Mutations in an antibody Fv modelled against GrdX

The target is the GrdX protein from an unclassified Aminobacterium: MRILSNNPRVISAFSQAESIKGSASLVLEFARKYIHVGFVLFAHPLAGNARLCRNPYRSVVLDGPQNEVCARSVLWIDDAIERLSRGQFDSDIAKQDDYSFIDYDLLLSTIRLNIT

The starting Fv, with its heavy (HC) and light (LC) chains each numbered sequentially, is: VH: DVQLQESGPSLVKPSQTLSLTCSVTGDLVGYRIWSWIRKFPGNRLEYMGYVFDPELLDYNPSLKSRISITRDTSKNQYYLDLNSVTTEDTATYYCANDNFYYWGQGTLVTVSA VL: DIVLTQSPATLSVTPGNSVSLSCRASQSFDLSLHWYQQKSHESPRLLIKAVSTRASGIPSRFSGSGSGTDFTLSINSVETEDFGMYFCQQDYDEVVTFGGGTKLEIK

Computed backbone of the complex, before any changes:
Amino acid sequence: MRILSNNPRVISAFSQAESIKGSASLVLEFARKYIHVGFVLFAHPLAGNARLCRNPYRSVVLDGPQNEVCARSVLWIDDAIERLSRGQFDSDIAKQDDYSFIDYDLLLSTIRLNIT
Amino acid sequence: DVQLQESGPSLVKPSQTLSLTCSVTGDLVGYRIWSWIRKFPGNRLEYMGYVFDPELLDYNPSLKSRISITRDTSKNQYYLDLNSVTTEDTATYYCANDNFYYWGQGTLVTVSA
Amino acid sequence: DIVLTQSPATLSVTPGNSVSLSCRASQSFDLSLHWYQQKSHESPRLLIKAVSTRASGIPSRFSGSGSGTDFTLSINSVETEDFGMYFCQQDYDEVVTFGGGTKLEIK
């Protein structure tokens, strides 16, 4: 399991998580690079959160790597990158802690639903 | 366990290029983001930049005209090149991962005539 | 760039006493403040992530707090192994910066 995130709460909770210094869009660009070397998305990066496009924090969970590129993961990451490119992130400092928690909570839910 | 080890010359002359190697064990260089940090005499730390691949990297604006960070996935190494050094580039150089959880031991590079 | 100003520059303490180290940021942010320890001849070691979360293996005598522009590292009952340099670091904006450090030394 590999975690890519710009969320300090996630980086704090998962010592092996990779810290992306930049926007939520940059996190998805790195995830796309990982997919093309054989990593596989646990879930669509925008699943489960109607406000994800405005949340400045993003966490992505990957599995693998495997030998072949996962076509579903390519479709999901390209769709997510496109959707994030259409809007603006909410930069309100007063909301940073809440946004951080929402992303973290969704990450935990994604991990729980995909562990057997 | 991820382990990092810096290597390279300890003495570089002014106007030359400082070149360092970070050797990585316990992870694959192509599967992670890697950084360089340096510590000057007097304990000032400076973040230098990161690399993932030639298309995804970034450098501290103060260094952008003379720095290059690269990788070689076949050797499991990543590199620092700092051009046109002066005595002000004398520092201990560290390789580290993206969240600064794993650090190399550091290597002192002295720039001196 | 975000400037991090640490104070005091040097803090002398008798083992067993408690101390607080200050880090002040030139602009306001939340969560993106981290603390490192560096002992003589060693690499920096992550102590506290995201203002208040101890890194793995860090003793409970270390704690962090703060918000906005003012952040604090507290060491309850300083031990002899705690002497060395302490740095704050921010990654809120695209240019990572470190504070100038506080030297913790034996009184």

All structures and outcomes below are unverified predictions, computed rather than measured.

If the binder takes on HC Tyr50Ser + LC Ser28Gly + LC Lys49Ser in round 1, its engagement with the target will likely be impaired. In the starting design, which is the baseline, HC Tyr50 rests against target Phe30, LC Ser28 grazes target Ile93, and LC Lys49 hydrogen-bonds to the backbone of target Ile11 and Ser12. The variant cannot be placed reliably. The shorter side chains may fail to reach these partners, but no single mutation can be blamed.

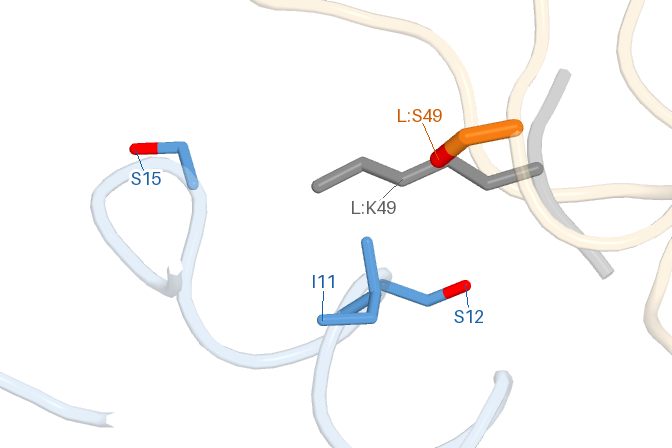
LC Lys49Ser beside target Ile11, Ser12 and Ser15, with the old side chain gray, the new one orange and target residues blue. Each close-up shows one of several predicted models, with close polar atoms joined by dashes; the discussion ignores those that don't recur across predictions.

In round 2, the verdict on HC Tyr31Glu + HC Asp98Asn + HC Asn99His is reduced predicted binding. HC Tyr31 ordinarily lies against target Val37, Phe39 and Pro65, while HC Asp98 and Asn99 hydrogen-bond to the target backbone at Ser19 and Ala17, respectively. No dependable pose emerges. A carboxylate probably suits that nonpolar patch poorly, although the three effects cannot be separated.

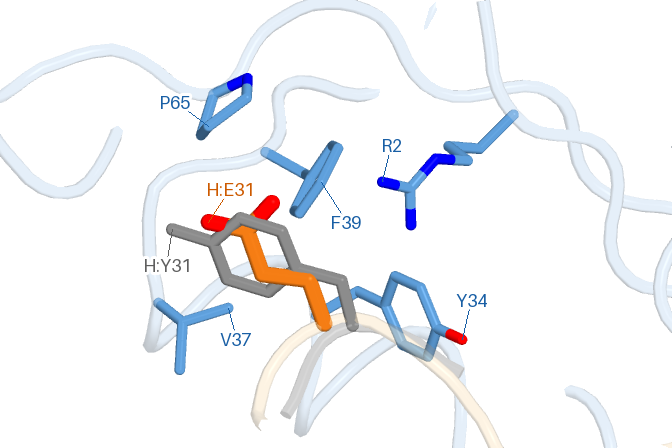
HC Tyr31Glu with target Arg2, Tyr34, Val37, Phe39 and Pro65.

The HC Arg32Ser mutation of round 3 compromises predicted affinity for the target. The binder's arginine sits near the like charge of target Arg2 but also lies against target Glu18. With serine, the binding mode becomes uncertain, suggesting that a long, positive side chain beside Glu18 is worth the nearby repulsion.

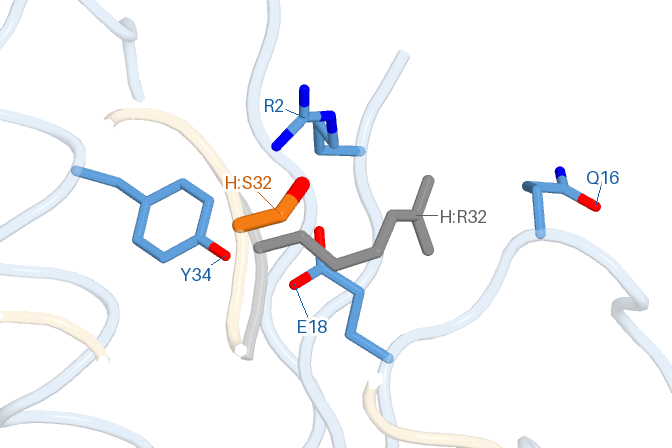
HC Arg32Ser with target Arg2, Gln16, Glu18 and Tyr34.

Binding-wise, the HC Asp27Gln variant of round 4 is predicted to be impaired. The aspartate only brushes target Arg2, yet the glutamine variant finds no convincing position on the target. Loss of attraction between opposite charges is a plausible cause, since it needs no close contact.

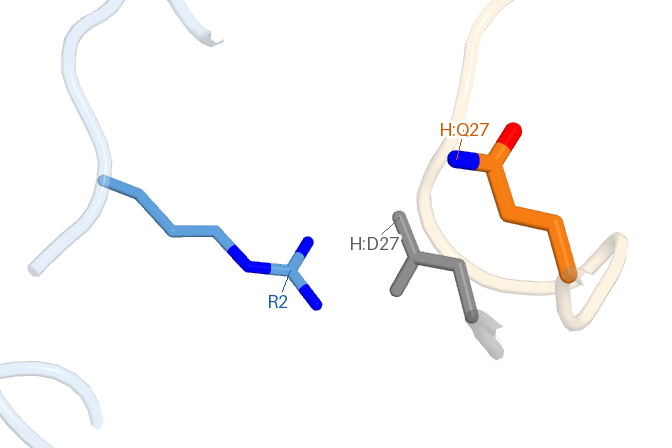
HC Asp27Gln near target Arg2.

If the binder takes on LC Leu31Phe in round 5, its hold on the target will likely weaken. The leucine sits against target Pro8, and with phenylalanine the complex is no longer modelled with confidence. Both side chains are hydrophobic, so the trouble may be the bulk of the rigid ring.

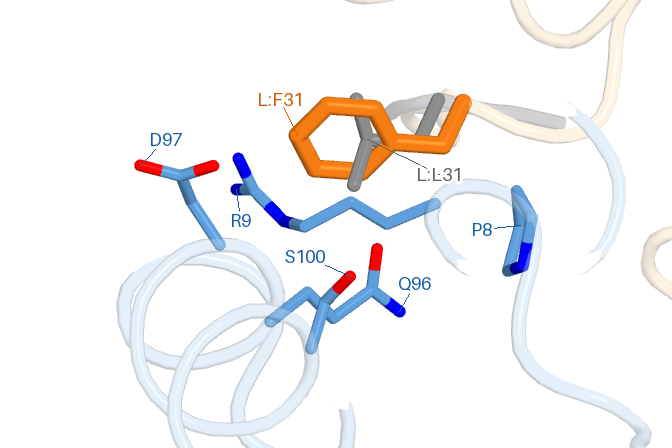
LC Leu31Phe with target Pro8, Arg9, Gln96 and Asp97.

For HC Asp27Asn, in round 6, the computed verdict is reduced binding. Asparagine keeps nearly the shape of aspartate while removing its charge, and again no reliable pose results. Together with the glutamine variant, this points to the negative charge near target Arg2 as the useful feature.

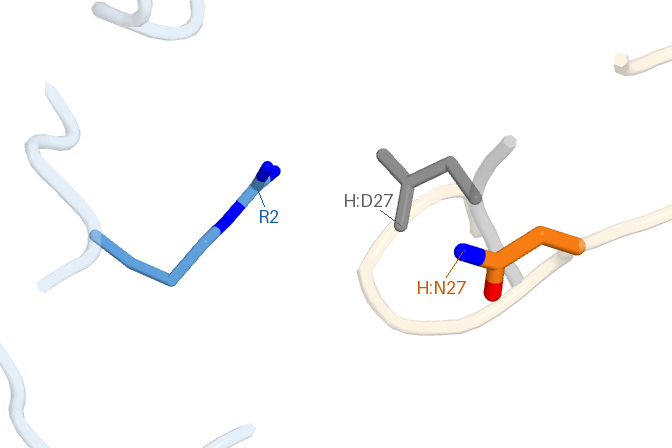
HC Asp27Asn near target Arg2.

In round 7, HC Asp27Ser + HC Tyr50His + LC Phe29Tyr is expected to compromise affinity. The combination again neutralizes HC position 27, puts a smaller, more polar ring where HC Tyr50 met target Phe30, and adds a hydroxyl to LC Phe29, which skims target Gln96. The variant's placement is unresolved. The lost charge might suffice as an explanation, leaving the other two mutations hard to judge.

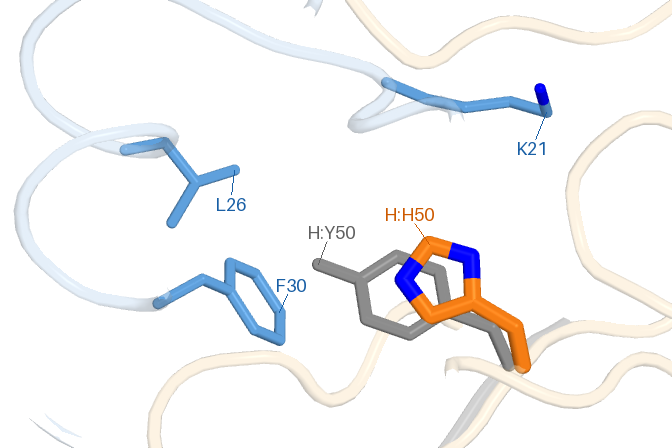
HC Tyr50His, laid onto the earlier design's pose, with target Lys21, Leu26 and Phe30.

The HC Phe52Leu + HC Asp98Glu + HC Phe100Tyr variant of round 8 is modelled as impaired in binding. In the baseline, HC Phe52 nestles among target Phe30, Lys33 and Tyr34, HC Asp98 bonds to the Ser19 backbone close to the like-charged Glu18, and HC Phe100 leans on target Lys21. The variant has no trustworthy pose. Lost aromatic packing or a longer acid near Glu18 could be responsible, but neither is tested alone.

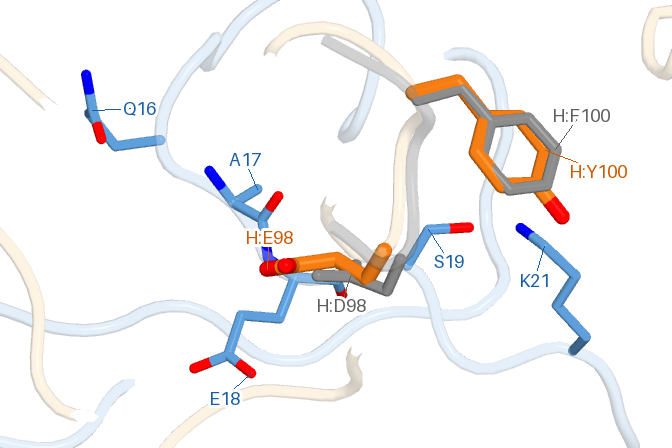
HC Asp98Glu and HC Phe100Tyr, laid onto the earlier design's pose, with target Glu18, Ser19 and Lys21.

If the binder takes on LC Leu31Gly in round 9, its engagement will likely be enhanced. Glycine gives up most of the contact with target Pro8, but the neighboring LC Asp30 now settles against that proline, hydrogen-bonds to target Tyr57 and escapes the like charge of target Asp97. LC Lys49 loses its bond to the Ser12 backbone. Given the phenylalanine result, less bulk or more flexibility here seems to let the loop seat better. This design becomes the baseline.

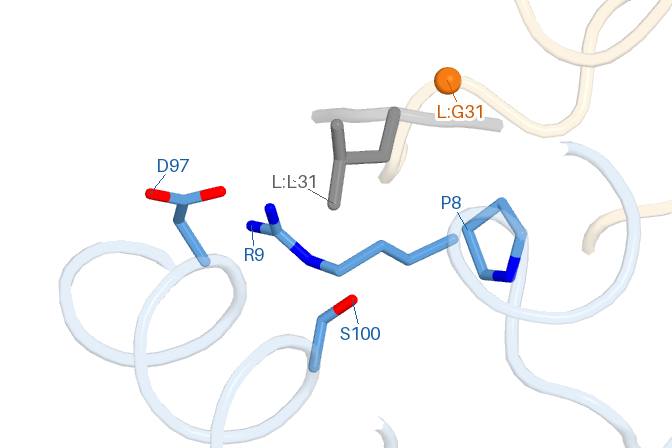
LC Leu31Gly with target Pro8, Arg9 and Asp97.

The verdict on LC Ser32Tyr in round 10 is sharply reduced predicted binding. The serine makes only glancing contact with target Pro8, and the tyrosine variant cannot be positioned with any assurance. There is probably no room for a large ring so close to the proline.

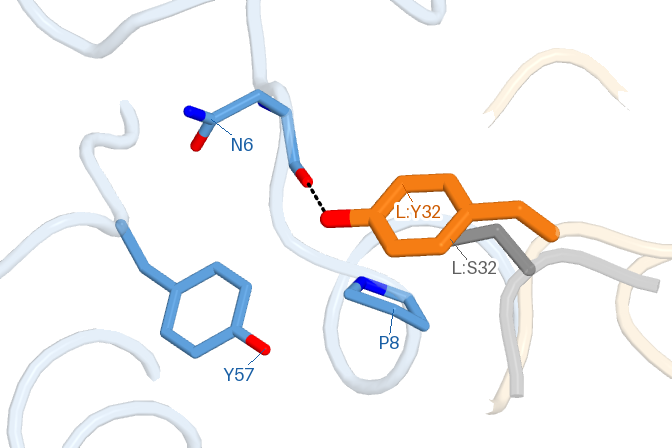
LC Ser32Tyr with target Asn6, Pro8 and Tyr57.

The LC Tyr92Leu mutation of round 11 severely compromises computed affinity. The tyrosine hydrogen-bonds to target Gln96, whereas leucine offers neither a polar group nor a flat ring, and the variant lacks a credible pose. Either property could be the one that is missed.

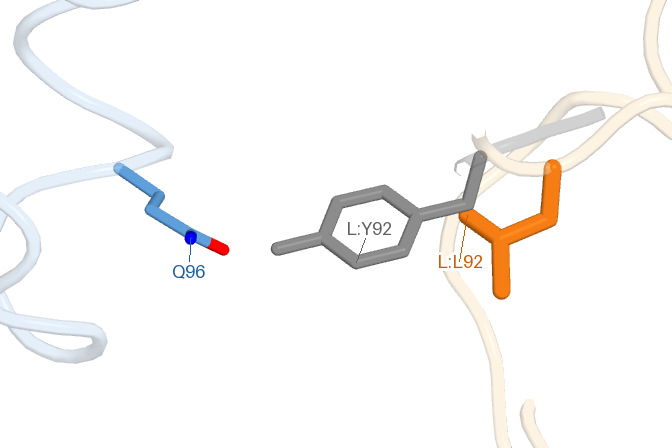
LC Tyr92Leu near target Gln96.

Binding-wise, the LC Asp30Met variant of round 12 is expected to be greatly impaired. The aspartate lies against target Pro8 and Tyr57 and hydrogen-bonds to the latter. Methionine leaves the complex poorly defined, presumably because a longer, nonpolar side chain is a poor substitute for this compact acceptor.

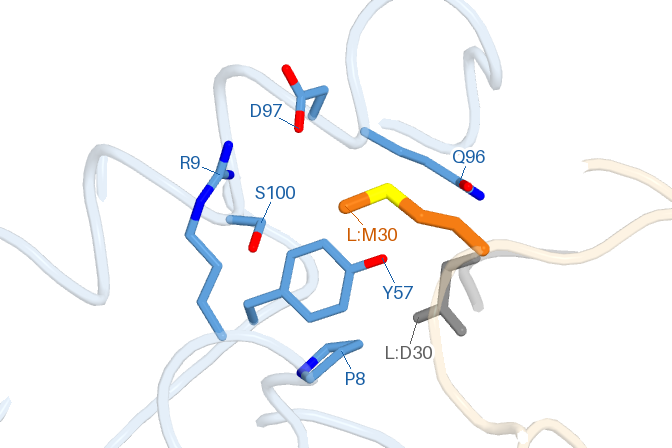
LC Asp30Met with target Pro8, Arg9, Tyr57 and Gln96.

If the binder takes on LC Tyr92His in round 13, its engagement will likely be preserved. The hydrogen bond to target Gln96 fades to a marginal contact, so that bond appears dispensable. Since histidine is tolerated and leucine is not, a flat or polar side chain may be what matters. With no clear gain, the baseline keeps tyrosine.

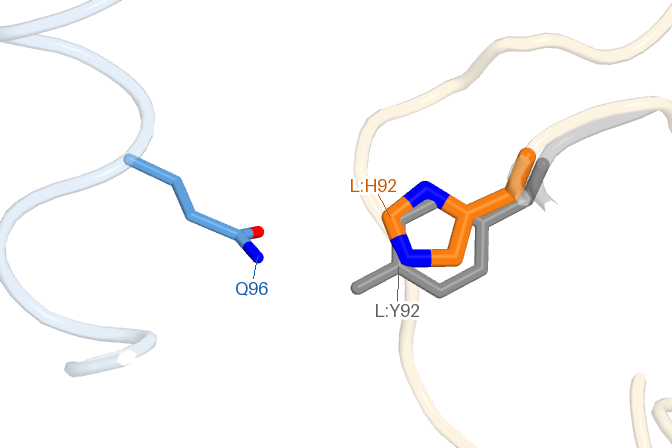
LC Tyr92His near target Gln96.

In round 14, the verdict on HC Tyr31His is improved predicted binding. Histidine keeps both the backbone hydrogen bond to target Arg2 and the packing against Val37, Phe39 and Pro65. The differences lie elsewhere: HC Asp27 forms a salt bridge with target Arg2, and HC Asp98 moves off Glu18, gives up its bond to Ser19 and pairs with Lys21. The smaller ring may permit this better matching of charges. The mutation joins LC Leu31Gly in the baseline.

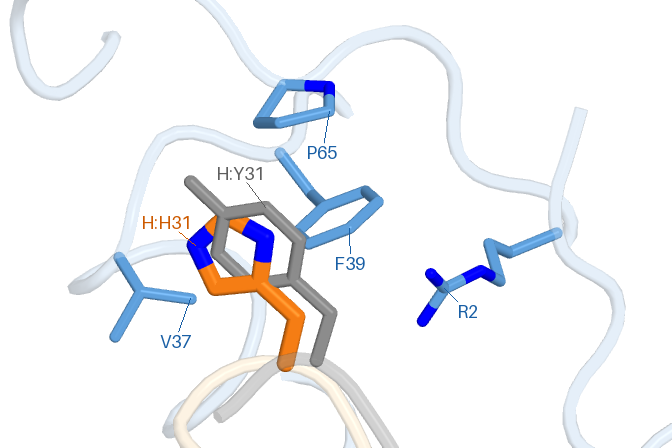
HC Tyr31His with target Arg2, Val37, Phe39 and Pro65.

The LC Asp30Ser mutation of round 15 lowers modelled affinity. Serine loses the hydrogen bond to target Tyr57 and only grazes Pro8 and Gln96. The penalty is milder than with methionine, but both results suggest that the site favors the reach and carboxylate of aspartate, which is retained.

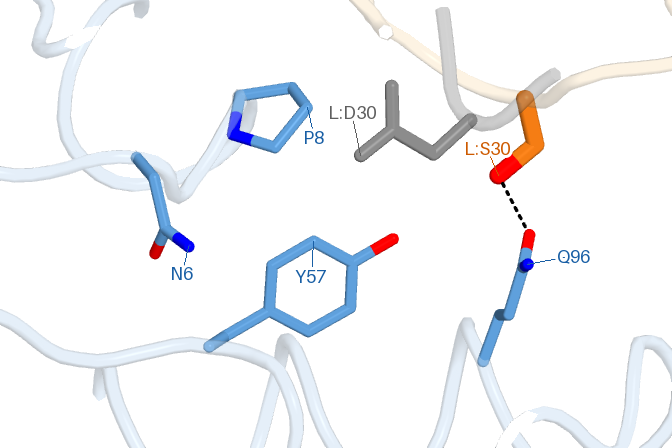
LC Asp30Ser with target Asn6, Pro8, Tyr57 and Gln96.

Binding-wise, the HC Asp58His + HC Asp98Asn + LC Val95Asn variant of round 16 is predicted to be greatly improved. HC Asn98 trades the salt bridge with target Lys21 for a hydrogen bond to the Ser19 backbone, while keeping its own backbone bond to Lys21. HC Asn99 now also bonds to the Ser19 backbone, and HC Arg32 forms a salt bridge with target Glu18. HC position 58 and LC position 95 make no lasting target contact before or after, so contacts do not explain any part they play. A neutral amide near Glu18 may help, but it is never tested alone and also featured in the weaker combination of round 2. All three mutations are carried forward.

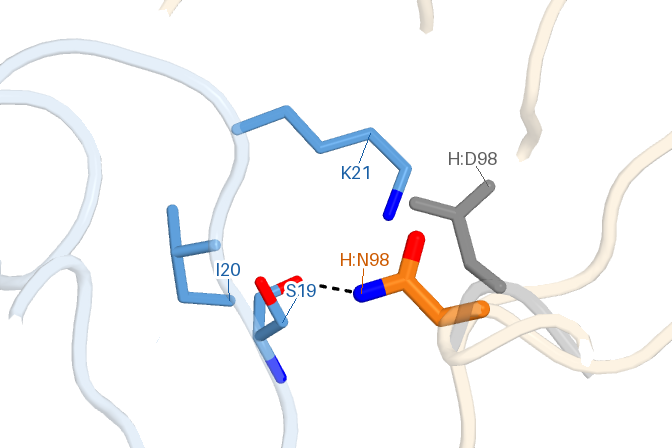
HC Asp98Asn with target Ser19, Ile20 and Lys21.

The best design thus combines HC Tyr31His + HC Asp58His + HC Asp98Asn + LC Leu31Gly + LC Val95Asn. It has a confidently modelled interface and is predicted to bind far better than the starting Fv.

Its sequence is: VH: DVQLQESGPSLVKPSQTLSLTCSVTGDLVGHRIWSWIRKFPGNRLEYMGYVFDPELLHYNPSLKSRISITRDTSKNQYYLDLNSVTTEDTATYYCANNNFYYWGQGTLVTVSA VL: DIVLTQSPATLSVTPGNSVSLSCRASQSFDGSLHWYQQKSHESPRLLIKAVSTRASGIPSRFSGSGSGTDFTLSINSVETEDFGMYFCQQDYDENVTFGGGTKLEIK

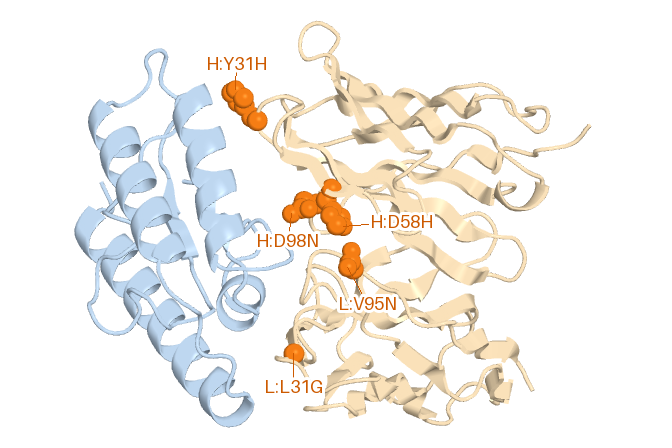
The whole final complex, with the target pale blue, the binder pale orange and side chains that differ from the start as orange spheres.

On the heavy chain, the predictions favor a compact ring at HC position 31 against target Val37, Phe39 and Pro65, an acid at HC 27 near Arg2, and arginine at HC 32 for Glu18. HC Asn98 and Asn99 supply hydrogen bonds to the target backbone between Ala17 and Lys21. HC Ile33, Tyr50, Phe52 and Leu56 cover target Phe30, while HC Asp53 and Glu55 pair with Lys33, although none of these six is varied alone.

On the light chain, LC Asp91 balances target Lys21, which also lies against LC Val96 and HC Phe100, and LC Lys49 reaches the backbone of target Ile11. The predictions favor aspartate at LC 30 for target Tyr57, small residues at LC 31 and 32 beside Pro8, and tyrosine or histidine at LC 92 near Gln96. They argue against large rings next to Pro8, nonpolar replacements at LC 30 or 92, and removing the charges at HC 27 and 32.